Student: The target is a putative restriction endonuclease domain-containing protein from Nostocales.

Target: MARKHSLRSAKPITIPATGSEPEPDVAIVQPLRTIYRTRHPYPENVFLIIEYSNTSLNKDLDPKKKAYAVAGILEYWVVDLQNHVLKVFRNPVNGSYTDEVTLVDGEISPVSFPEIKISVKRLLT

Starting binder: MKKLKNPKSSNFIIILRPSKDKEINKYMARLLLLLAKAFKGRVSPAPPYVSPDGNIIQAEFEPPSPDDDDDDDDDDLEEALKKVKKILGLQ

Tutor: All structures and binding effects here are computed, and would need experiments to confirm them.

Student: What happens with binder substitutions S to H at position 9, L to I at 35 and A to S at 38?

Tutor: The originals touch target E115, I118 and I116, respectively. Predicted binding is similar, so the start remains the working design. Position 9 loses its hydrogen bond, S38 gains one to target K117's backbone, and I35 keeps hydrophobic contact.

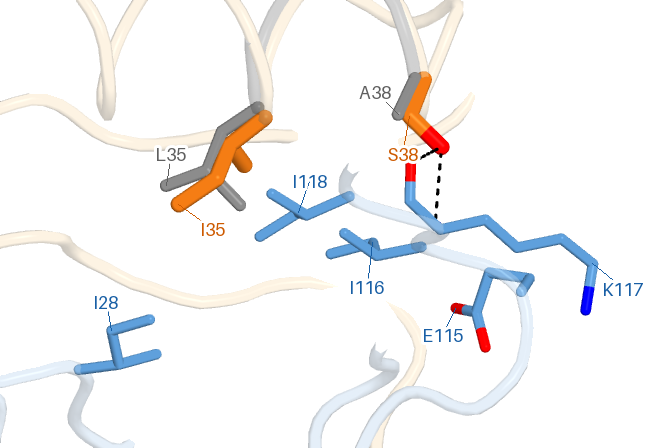
A to S at 38 and L to I at 35 near target I116 and I118, with old side chains gray, new orange and target blue. Here and below, any dashes link polar atoms that lie close in one sampled model; the text counts only contacts that most of the models share.

Student: And L to G at 34, L to D at 35 and E to Q at 60?

Tutor: Both leucines meet target I118, and E60 pairs with target R33. The design is predicted to bind more weakly. D35 gains a salt bridge to target R122, probably too little to replace the lost packing and R33 pairing.

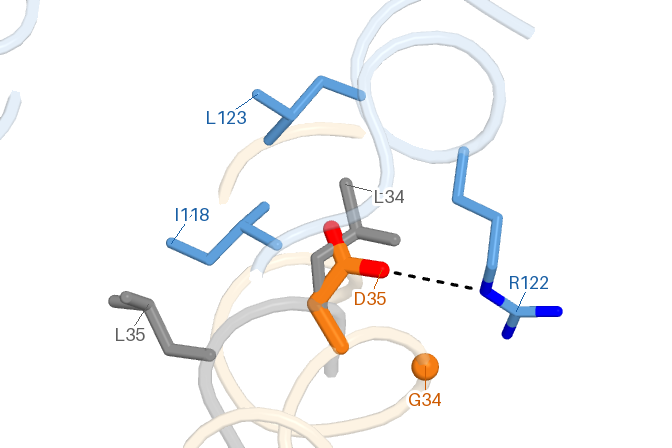
L to G at 34 and L to D at 35 near target I118, R122 and L123, with the old binder overlaid on the new pose.

Student: What about I to V at 13, R to S at 30 and L to M at 31?

Tutor: I13 pairs with target V29, R30 bonds to target T125, and L31 contacts target V26, I50 and L123. Predicted binding hardly changes. V13 and M31 keep most contacts while S30 has none, suggesting the arginine is dispensable.

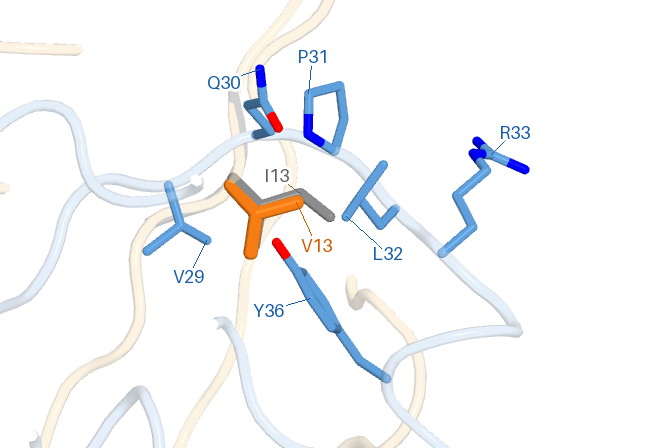
I to V at 13 beside target V29, P31 and R33.

Student: L to N at position 16?

Tutor: This strand leucine rests on target V26. The substitution is predicted to diminish binding greatly. Asparagine only grazes target D25 and V26, and binder F12 and I14 lose contacts, so a polar group may unsettle the strand's hydrophobic face.

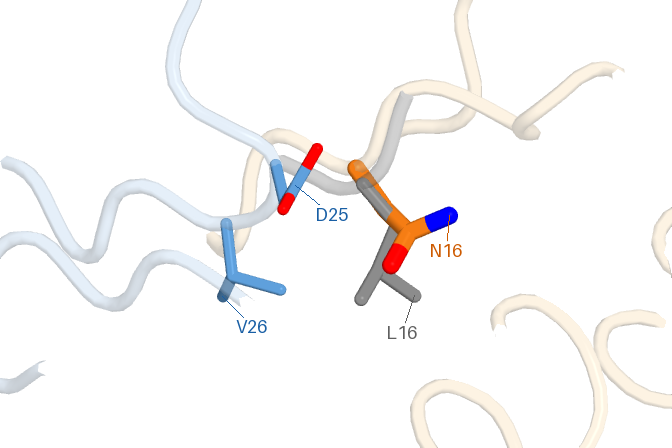
L to N at 16 beside target D25 and V26.

Student: I to K at 14, Y to D at 27 and L to A at 31?

Tutor: I14 and L31 share target V26, while Y27 covers target Y52, L81, L124 and T125. This design is predicted to bind far more weakly. It cannot be placed reliably, so contacts offer no explanation.

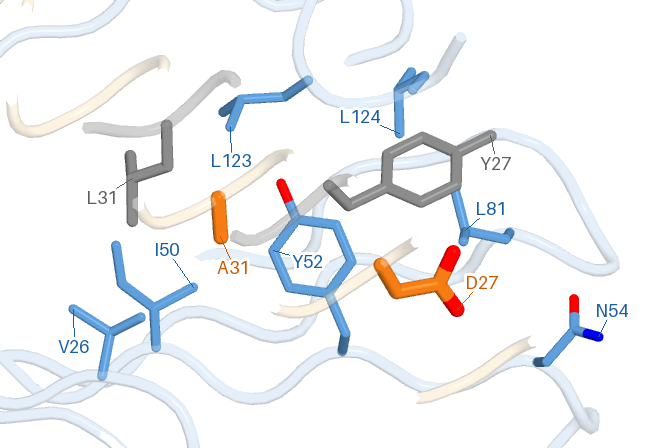
Y to D at 27 and L to A at 31 near target V26, Y52 and L123.

Student: How about I to L at 14, D to E at 21 and L to T at 35?

Tutor: I14 touches target V26 and I28, D21 bonds to target N54, and L35 meets target I118. Binding is predicted to hold steady. L14 keeps both partners, T35 shifts to target I116, and the lost N54 bond appears to matter little.

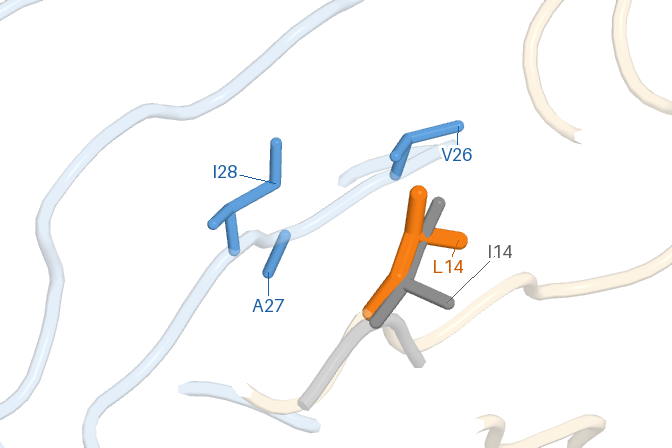
I to L at 14 beside target V26 and I28.

Student: F to M at position 39?

Tutor: F39 leans on target I116. Little change in binding is expected. Methionine keeps that contact, so the ring seems unnecessary.

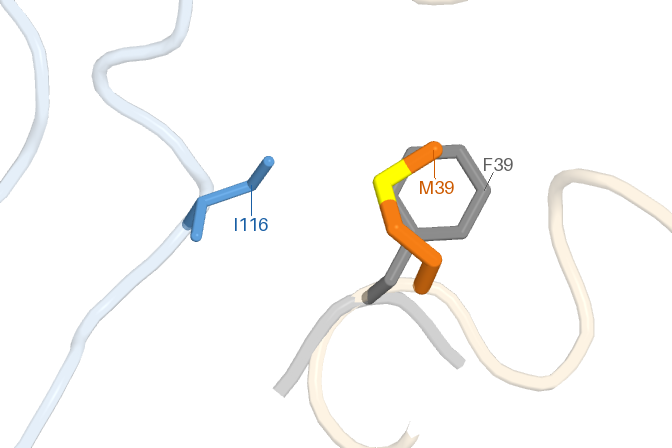
F to M at 39 beside target I116.

Student: N to R at 6, S to K at 10 and L to F at 31?

Tutor: N6 and S10 skim target E115 and F113, and L31 sits against target V26, I50 and L123. Predicted binding stays level. K10 reaches target F47, S112 and F113, and F31 adds target I28 and I118, but losses elsewhere may offset this.

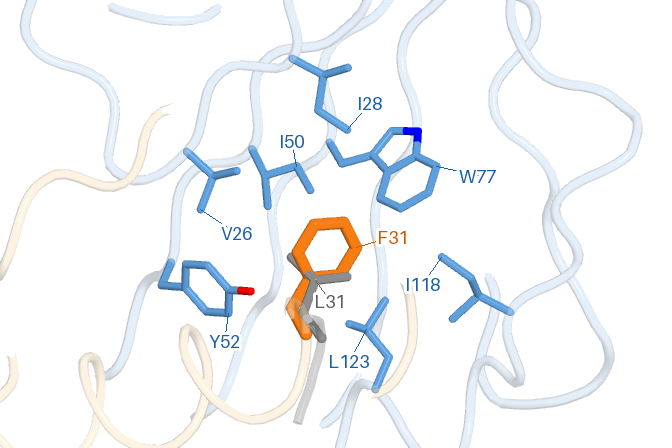
L to F at 31 among target V26, I28, I50, I118 and L123.

Student: What of I to W at 14, Y to W at 27 and L to Q at 34?

Tutor: I14 meets target V26 and I28, Y27 the patch around target Y52, and L34 target I118, R122 and L123. Together, these substitutions are predicted to diminish binding sharply. W27 and Q34 stay engaged, but W14 loses its packing. It may be too bulky, though its effect is not isolated.

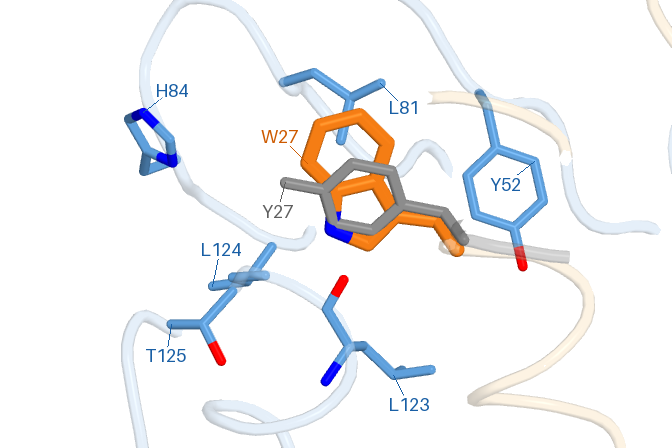
Y to W at 27 near target Y52, L81 and L123.

Student: N to K at position 11?

Tutor: N11, in a loop, touches target P31. Predicted binding is essentially unchanged, and lysine makes the same contact.

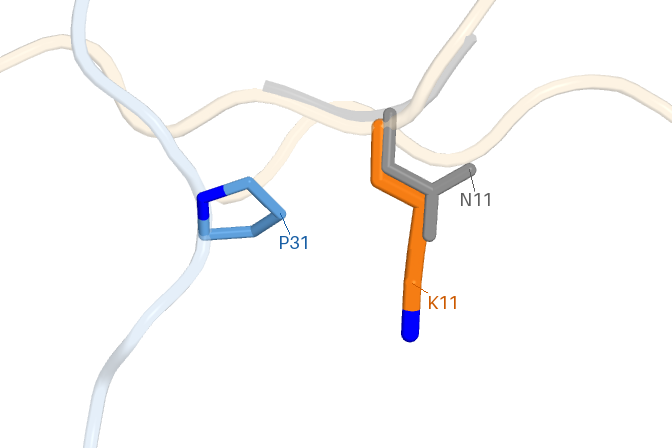
N to K at 11 beside target P31.

Student: I to L at 24, Y to L at 27 and L to G at 35?

Tutor: On the binder's helix, I24 and Y27 share target Y52, and L35 meets target I118. The result is predicted to bind much more weakly. Both new leucines retain Y52, but G35 makes no lasting contact. Glycine may leave a gap and loosen the helix.

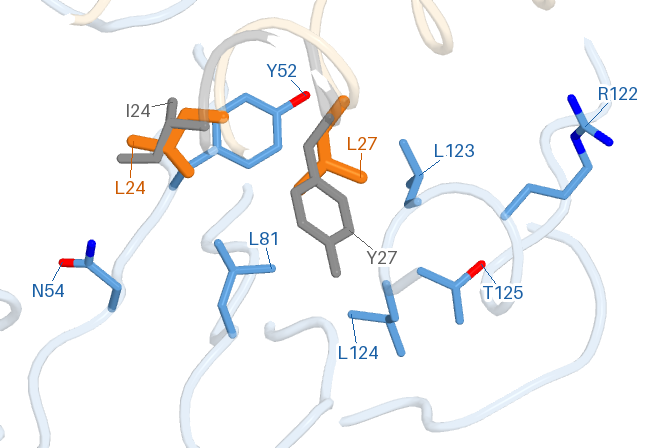
Y to L at 27 and I to L at 24 near target Y52 and L81.

Student: And I to L at 24 alone?

Tutor: I24 lies against target Y52. Predicted binding is comparable. Leucine only brushes Y52, yet is tolerated, which points to the other substitutions, or the combination, for the previous loss.

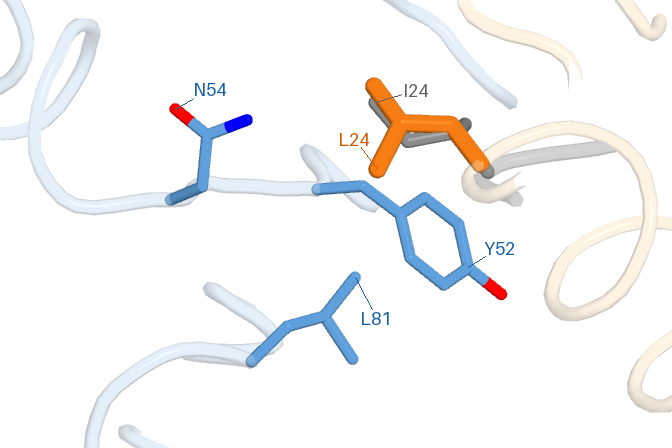
I to L at 24 near target Y52, N54 and L81.

Student: I to V at 13 alone?

Tutor: I13 contacts target V29, P31 and R33. Modelled binding barely moves. Valine loses R33 but keeps the backbone hydrogen bond to V29, which probably matters more.

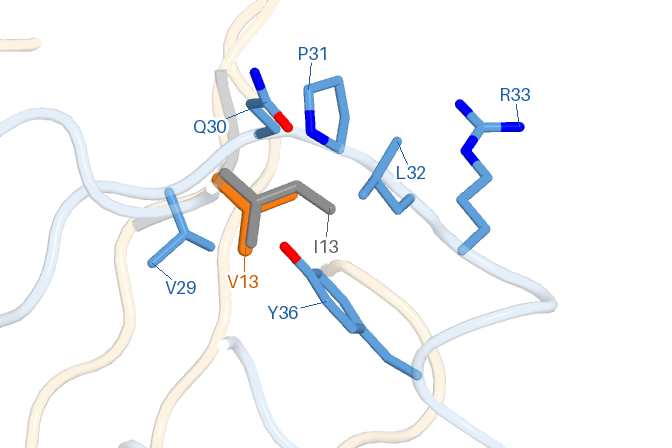
I to V at 13 near target V29, P31 and R33.

Student: Y to D at 27 alone?

Tutor: Y27 spans target Y52, L81, L124 and T125. Predicted binding is about the same, leaving the start as the working design. Aspartate holds only Y52, adding a backbone hydrogen bond. The earlier large loss with D27 therefore likely involves K14 or A31.

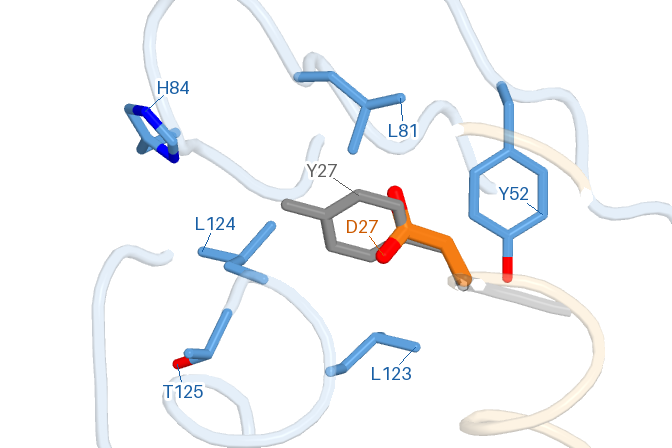
Y to D at 27 near target Y52, L81, L124 and T125.

Student: Y to H at 27, R to N at 30 and P to L at 48?

Tutor: Y27 covers that same patch, R30 bonds to target T125's backbone, and P48 has no stable partner. This design is predicted to bind more tightly and becomes the working design. H27 keeps target Y52, L81 and T125, N30 bonds to target R122's backbone, and L48 remains unengaged. Smaller side chains may seat the helix better, but no single substitution can take the credit.

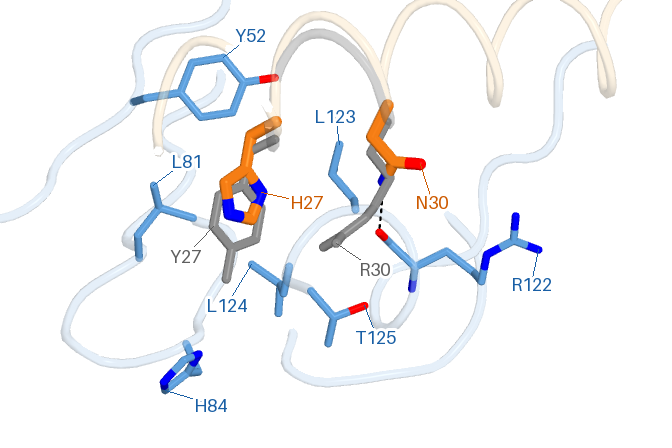
Y to H at 27 and R to N at 30 near target Y52, L81, R122 and T125.

Student: I to E at position 56?

Tutor: In the working design, this loop isoleucine touches target A10 and P12. The substitution is predicted to boost binding and is kept. Glutamate hydrogen-bonds to target H40, and binder I15 gains contact with target P41. A carboxylate beside histidine plausibly anchors the loop better.

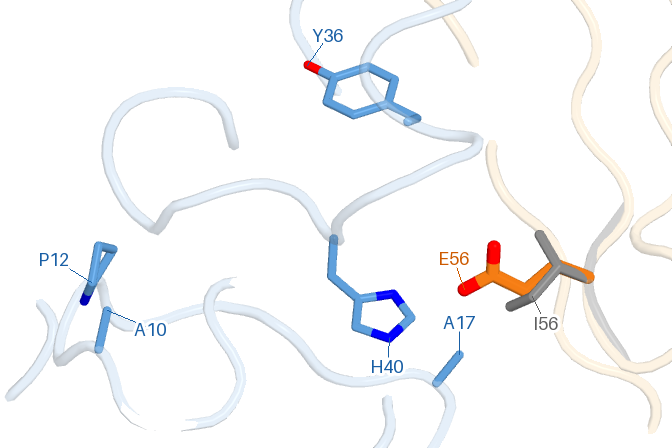
I to E at 56 near target A10, P12 and H40.

Student: Which design is best overall?

Tutor: The predictions favor the one carrying H27, N30, L48 and E56: MKKLKNPKSSNFIIILRPSKDKEINKHMANLLLLLAKAFKGRVSPAPLYVSPDGNEIQAEFEPPSPDDDDDDDDDDLEEALKKVKKILGLQ

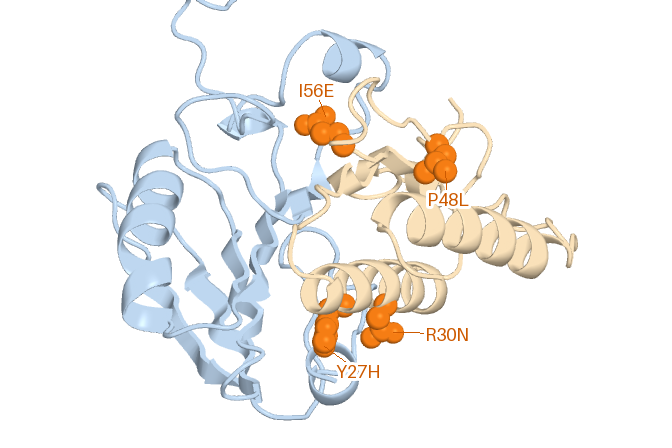
The final complex, with the target pale blue, the binder pale orange and substituted side chains as orange spheres.

Student: What does this target want from a binder?

Tutor: The predictions favor a strand at binder positions 12 to 16 that pairs with the backbone of target A27 and V29 and lays hydrophobic side chains over target V26 and I28. Isoleucine or leucine suits position 14, and leucine suits 16. The binder's helix should offer mostly nonpolar side chains at 31, 34, 35 and 39 to target I50, I116, I118 and L123.

Around that core, they favor glutamate at 56 for target H40, and H27 with N30 and L48 as a set, while E60 keeps its salt bridge to target R33. Avoid asparagine at 16. Combined substitutions also caution against charge or great bulk at 14, alanine at 31, glycine at 34 or 35, and aspartate at 35.